The target is a pentatricopeptide repeat-containing protein from asterids.

Target sequence: MNGFVKTGKLQKAFDFLQDMENSGMIPDIVSYNTLISGLCKMRNVEEGMKLFEVLELKGMSPDVITYNTLISSYCKESMFDKACLLLSRGVVKGFVPNHVTWYILVSSLLKELQ

Starting binder sequence: MFIEALKEAVEYVKKNPELLEAVLKGGKPYAFPLEKTKKFVVIVNGKIYVYDLDEDGDLSPEAIEEIKRLFKEAQ

A model of the two together, with the target as the first chain:
Amino acid sequence: MNGFVKTGKLQKAFDFLQDMENSGMIPDIVSYNTLISGLCKMRNVEEGMKLFEVLELKGMSPDVITYNTLISSYCKESMFDKACLLLSRGVVKGFVPNHVTWYILVSSLLKELQ
Amino acid sequence: MFIEALKEAVEYVKKNPELLEAVLKGGKPYAFPLEKTKKFVVIVNGKIYVYDLDEDGDLSPEAIEEIKRLFKEAQ
């Protein structure tokens, strides 16, 4: 999984997930987190969000790592409104922000206002 | 509720240079209340923990115990 993300081939990463499903394998939350994290490192948060929505459609519950990764990526791209929207949607669905979530948001707001 | 507490926390930290430095650069641990949203904030090692205060402004016993551990680990 990590090797596909390092090559930067987003379509190949999506194709890999499809191949796993076609072979009767179900990618787990760790596999989605790894790919979402890689997309965010490549400054492609919107594709990371597409995978997040696929994860939800498959009935998986995004964990704190998935939320924090996307929120951090939105903040790093100066898209704070989208970070807050994702946070608000997550809280309605039972996401409980943790100490890393608070740090990401507080530090990002302090840096943006400086 | 979460966004309100976030805004109060940011305003409080901005007004206190030592807290601003602790968030941005790290350093010794800090703890302070947020009176409007009834929260208690602990900043330690690049992490920000937020606890509820009750109607009397008190922390729960579980929160007190956790905060004590956080400060010991930061020593």

All structures and effects described here are computed, and none has been confirmed by experiment.

The first trial, V13I, leaves predicted affinity essentially unchanged. Val13, in the binder's first helix, rests against the target's Leu110, and the slightly larger isoleucine does the same. The starting design remains the parent, the design to which each new trial is applied and compared.

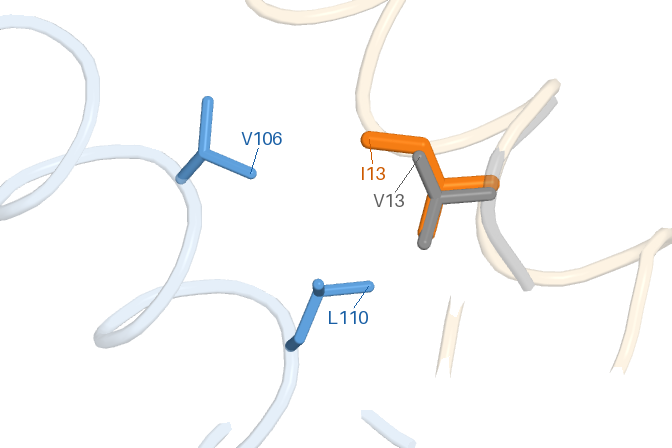
V13I near the target's Val106 and Leu110, with the old side chain in gray, the new one in orange and target residues in blue. These views use one predicted model apiece and draw its polar contacts as dashes; the description keeps to bonds found in a majority of the models.

I48V is expected to hurt badly. Ile48, on the binder's third strand, lies against the target's Trp102, Tyr103 and Val106. Valine is only one carbon smaller, yet the variant cannot be placed reliably on the target, which suggests that this hydrophobic patch needs the longer side chain.

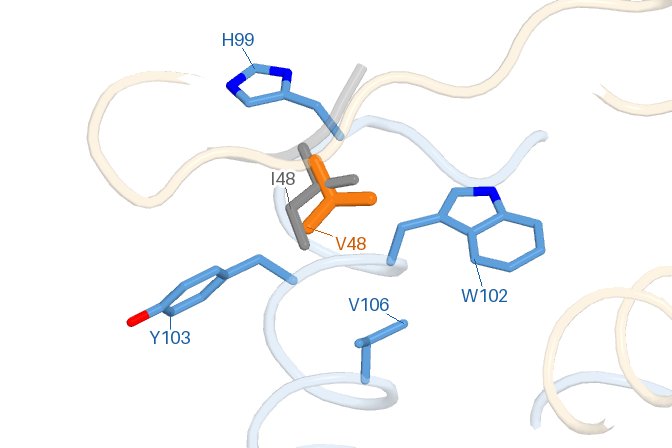
I48V with the target's His99, Trp102, Tyr103 and Val106.

With F2V, predicted affinity rises. Phe2, in the first helix, contacts the target's Leu87, Pro97, Trp102 and Leu105. Valine keeps Leu87 and Trp102 and trades the others for Val91. The binder's Ile3 gains Leu87, while its Lys14 loses Leu110. A smaller side chain may let this end of the helix settle better. The variant becomes the parent.

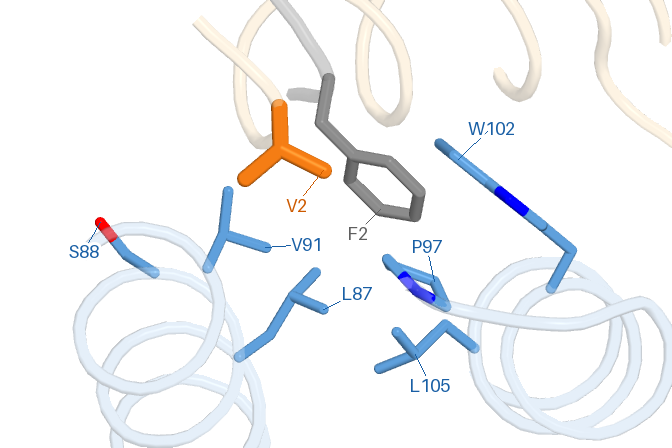
F2V with the target's Leu87, Val91, Pro97, Trp102 and Leu105.

V10F is predicted to destabilize the complex severely. Val10, midway along the first helix, sits against the target's Val106 and Leu109. With phenylalanine, no dependable binding arrangement emerges, probably because the ring is too bulky for the space between the helices.

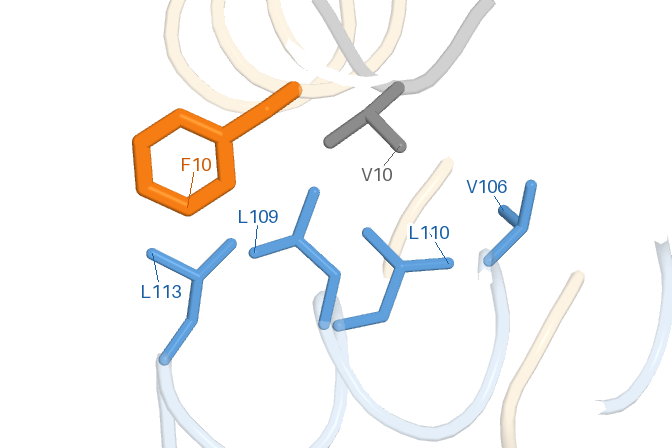
V10F with the target's Val106, Leu109, Leu110 and Leu113.

I48V, tried now on the Val2 parent, again makes predicted affinity fall sharply. Where isoleucine meets the target's Trp102, Tyr103 and Val106, valine leaves the binder's position uncertain, so the gain at position 2 does not compensate.

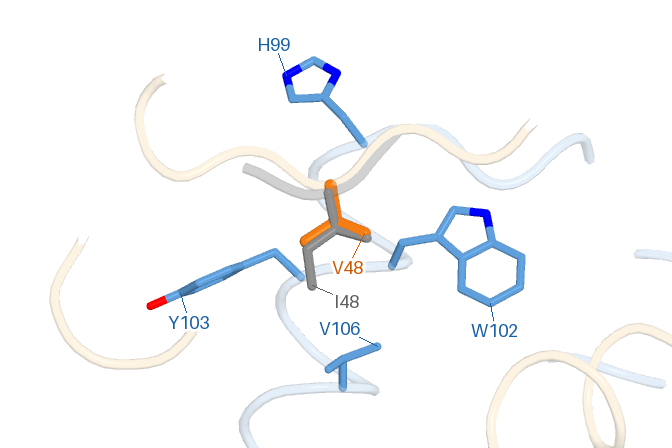
I48V beside the target's His99, Trp102, Tyr103 and Val106.

V2F/I3M/N45G is expected to hurt. Phe2 recovers its original contacts and gives up the target's Val91. Ile3 touches the target's Cys84, Leu87 and Ser88, whereas methionine keeps only Cys84. Loop position 45 makes no lasting contact with either residue. The earlier F2V result makes Phe2 a likely contributor, but the other substitutions may share the cost.

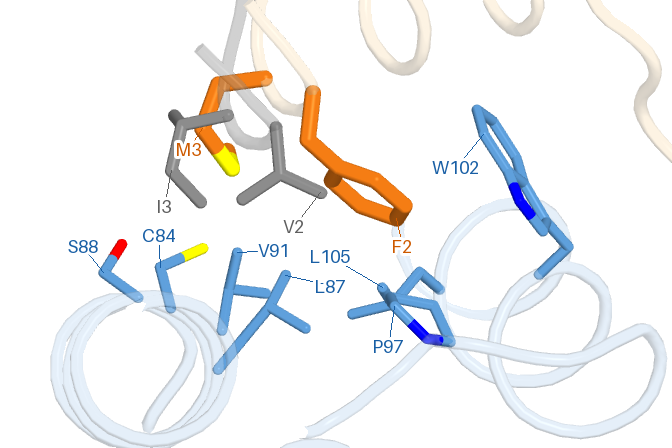
V2F and I3M with the target's Cys84, Leu87, Ser88, Val91, Pro97, Trp102 and Leu105.

Predicted affinity drops steeply with I48D, and no trustworthy model of the complex results. Aspartate is short and charged. It would probably cover the target's Trp102, Tyr103 and Val106 poorly, and burying its charge there would be costly.

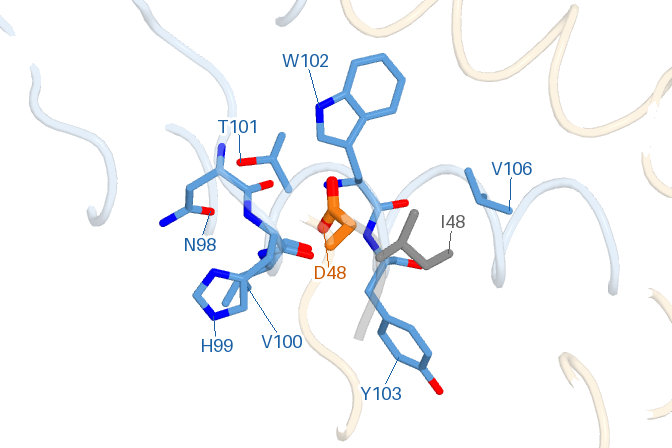
I48D laid onto the parent's pose, with the target's His99, Trp102, Tyr103 and Val106.

G46K is predicted to stabilize the complex greatly. Gly46, in a binder loop, only grazes the target's Tyr103, while lysine lies against it. The backbone of the binder's Val23 also gains a hydrogen bond to that tyrosine. Lysine's long hydrocarbon stem suits an aromatic ring, which may account for the gain. This variant is the new parent.

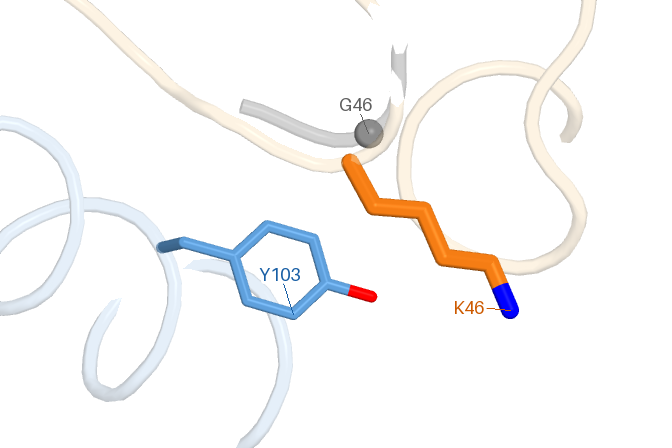
G46K with the target's Tyr103.

K47H has no appreciable effect on predicted affinity. Lysine and histidine at this third-strand position both contact the target's His99, so either appears to serve. The parent keeps Lys47.

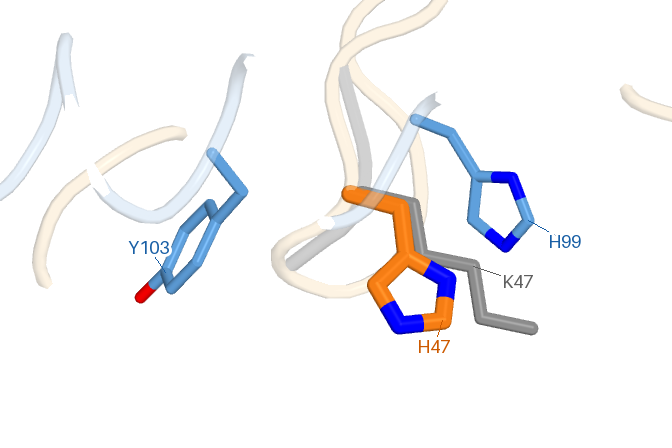
K47H with the target's His99 and Tyr103.

V2Y/V10F/I48G is expected to hurt greatly. It puts rings in place of the valines that face the target's Leu87 and Val106. It also removes the side chain of Ile48, a residue that in this parent forms a backbone-to-backbone hydrogen bond with the target's His99 as well. The binder's placement becomes unreliable. V10F was damaging alone, so the result says little about Tyr2 or Gly48.

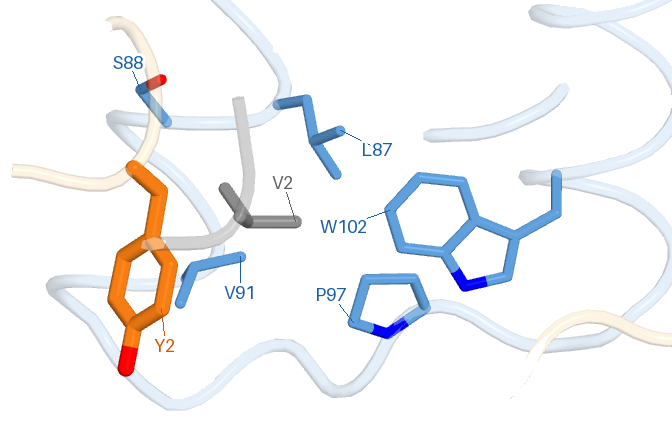
V2Y with the target's Leu87, Ser88, Val91, Pro97 and Trp102.

V13M brings a large fall in predicted affinity. Methionine keeps valine's contact with the target's Leu110 and adds Val106. Elsewhere, the binder's Leu24 gains the target's Ser107 and its Ile3 loses Ser88. These changes do not readily explain the loss, though isoleucine's earlier tolerance hints at a preference for compact, branched side chains.

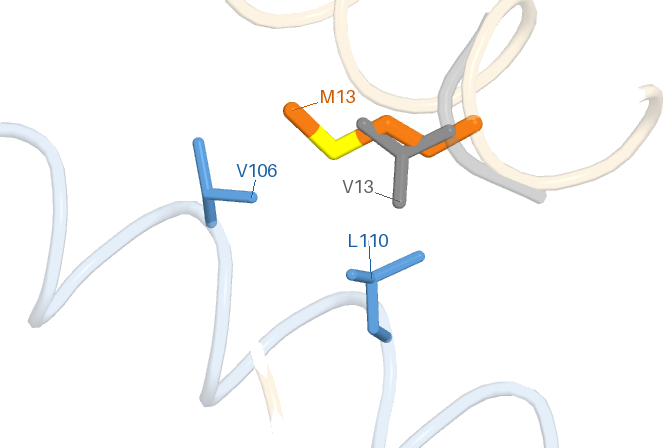
V13M with the target's Val106 and Leu110.

Predicted affinity holds about steady with L20K. Leu20, in the second helix, leans on the target's Leu110, whereas lysine just brushes Leu110 and Gln114. The binder's Leu24 picks up the target's Ser107. Position 20 is probably peripheral enough for a charge to stay in water. The parent is unchanged.

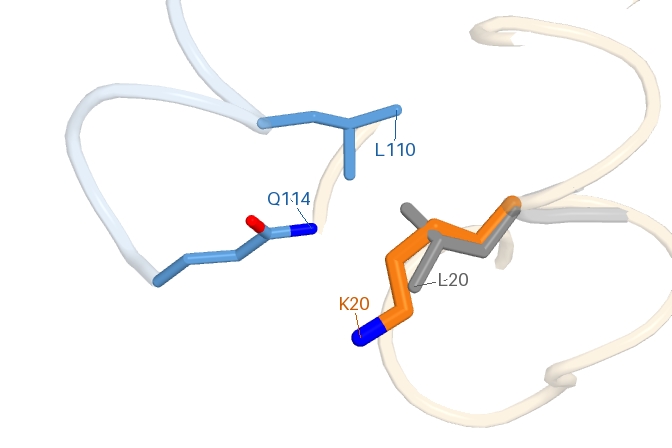
L20K with the target's Leu110 and Gln114.

V2L/I3R/A9S is predicted to be strongly destabilizing. Leu2 retains the target's Leu87 and Trp102 but loses Ser88 and Val91. Arg3 holds none of isoleucine's contacts with the target's Cys84, Leu87 and Ser88. Ser9, like alanine, only skims the target. Weaker packing at the start of the helix is a plausible cause, though no substitution is isolated.

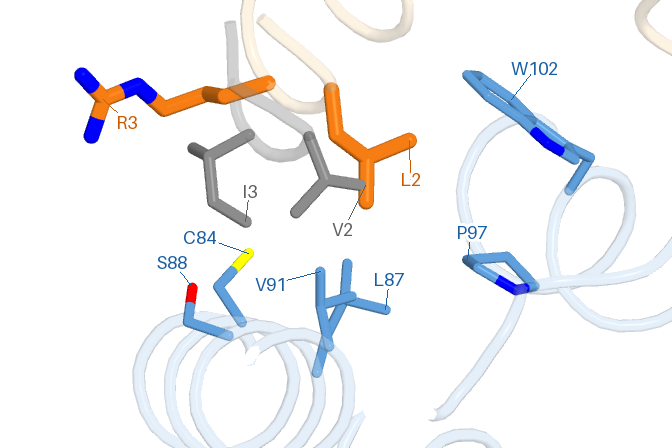
V2L and I3R with the target's Cys84, Leu87, Ser88, Val91, Pro97 and Trp102.

V23E lowers predicted affinity sharply. Val23, in the second helix, nestles against the target's Ser107 and Leu110. Glutamate touches and hydrogen-bonds to the target's Tyr103 but leaves both of those residues. The binder's Ile3, Leu20 and Leu24 also lose the target's Ser88, Leu110 and Lys111, respectively. A polar bond apparently cannot make up for the lost packing.

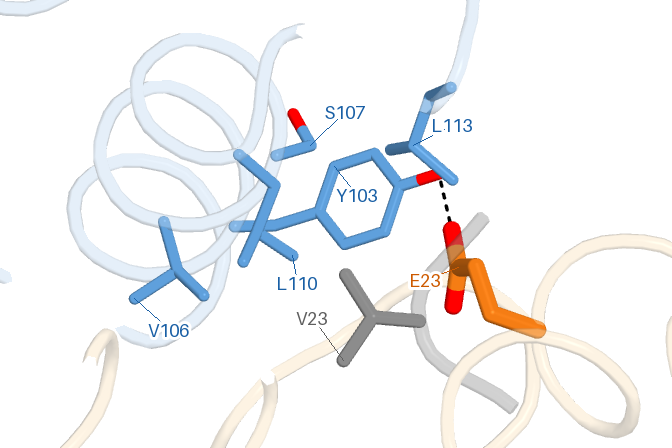
V23E with the target's Tyr103, Val106, Ser107, Leu110 and Leu113.

Y49Q is expected to hurt substantially. Tyrosine and glutamine at this third-strand position both contact the target's His99, although the binder's distant Ile3 loses the target's Ser88. The contacts leave the size of the loss unexplained. The ring may cover His99 better or support the binder's own fold.

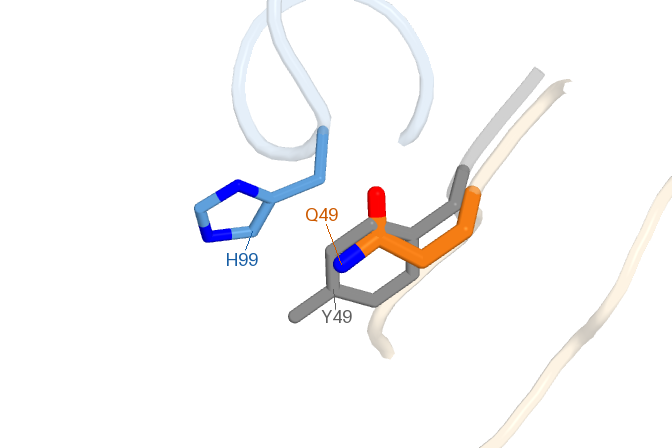
Y49Q with the target's His99.

A9I/K14Q/K47H is expected to help. In the first helix, Ala9 scarcely reaches the target's Val106, while isoleucine meets both Val106 and Trp102. Gln14 settles against the target's Leu113, which lysine only grazed. His47 keeps the target's His99, and the binder's Ile3 loses Leu87. Since K47H alone was neutral, the gain probably comes from position 9, position 14 or both. All three substitutions pass into the new parent.

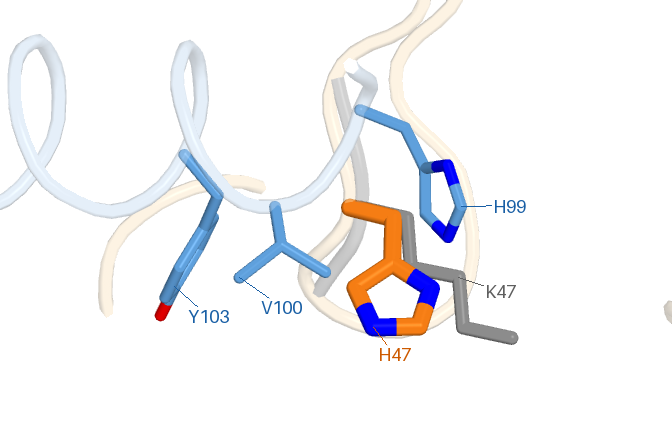
K47H with the target's His99, Val100 and Tyr103.

K46G/H47K/I48A makes predicted affinity plunge, leaving no credible bound arrangement. It removes the lysine lying on the target's Tyr103, restores Lys47 beside the target's His99 and shortens Ile48 to a methyl group. Earlier trials point to positions 46 and 48, but their shares cannot be separated.

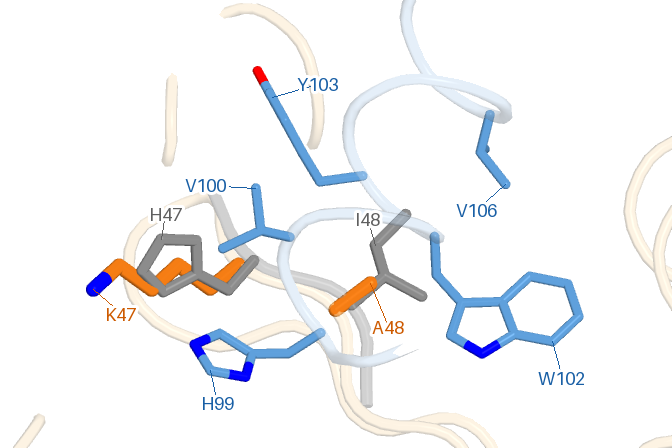
I48A and H47K laid onto the parent's pose, with the target's His99, Trp102, Tyr103 and Val106.

I48L is predicted to be about neutral. Leucine keeps the contacts with the target's Trp102, Tyr103 and Val106, although the backbone hydrogen bond to His99 is no longer seen. Set beside valine and aspartate, this suggests that nonpolar volume matters more than exact branching. The parent retains Ile48.

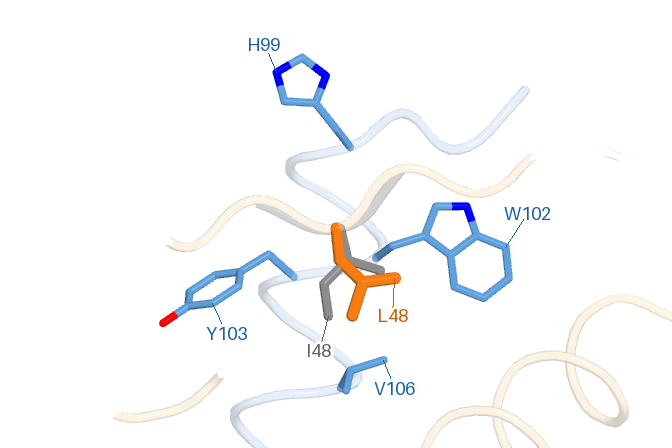
I48L with the target's His99, Trp102, Tyr103 and Val106.

V2E is predicted to destabilize the complex heavily. Val2 sits among the target's Leu87, Ser88, Val91 and Trp102, and with glutamate the binder finds no well-defined position. A negative charge is probably unwelcome in this mostly nonpolar site.

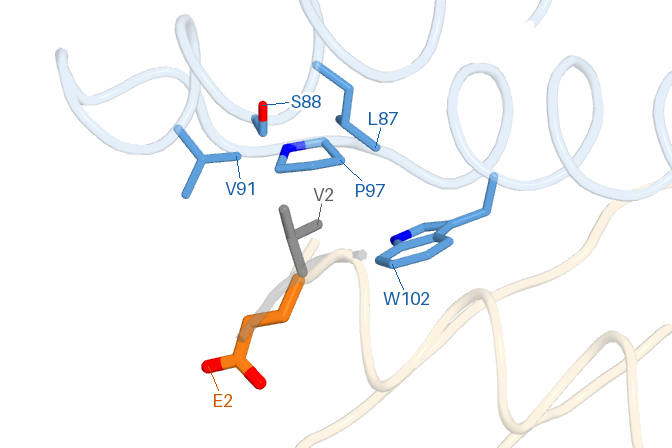
V2E laid onto the parent's pose, with the target's Leu87, Ser88, Val91, Pro97 and Trp102.

The best design overall carries F2V/A9I/K14Q/G46K/K47H. Its interface is confidently modelled, and its predicted affinity is far above that of the start.

Final binder sequence: MVIEALKEIVEYVQKNPELLEAVLKGGKPYAFPLEKTKKFVVIVNKHIYVYDLDEDGDLSPEAIEEIKRLFKEAQ

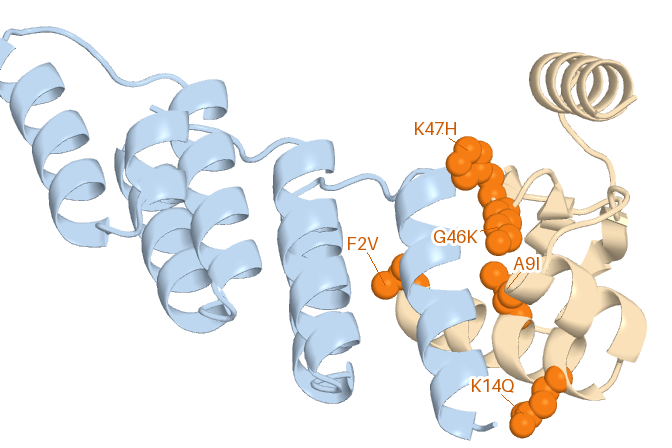
The final complex, with the target in pale blue, the binder in pale orange and side chains that differ from the start as orange spheres.

Against this target, the predictions favor well-fitted nonpolar side chains along the helical face formed by Trp102, Tyr103, Val106, Leu109 and Leu110. On the binder's third strand, position 48 needs isoleucine or leucine. Around it, lysine at 46 covers the target's Tyr103, tyrosine at 49 and lysine or histidine at 47 meet His99, and Val50 touches Trp102.

In the binder's first helix, the predictions favor valine at 2 and 10 and valine or isoleucine at 13. Ile9 and Gln14 belong to a favorable combination, and Ile3 and Leu6 add packing without having been tested alone. In the second helix, Val23 is preferred to glutamate, while position 20 tolerates lysine.

The substitutions to avoid, according to the predictions, are acidic residues at binder positions 2, 23 and 48, a smaller side chain at 48, phenylalanine at 2 or 10, methionine at 13 and glutamine at 49.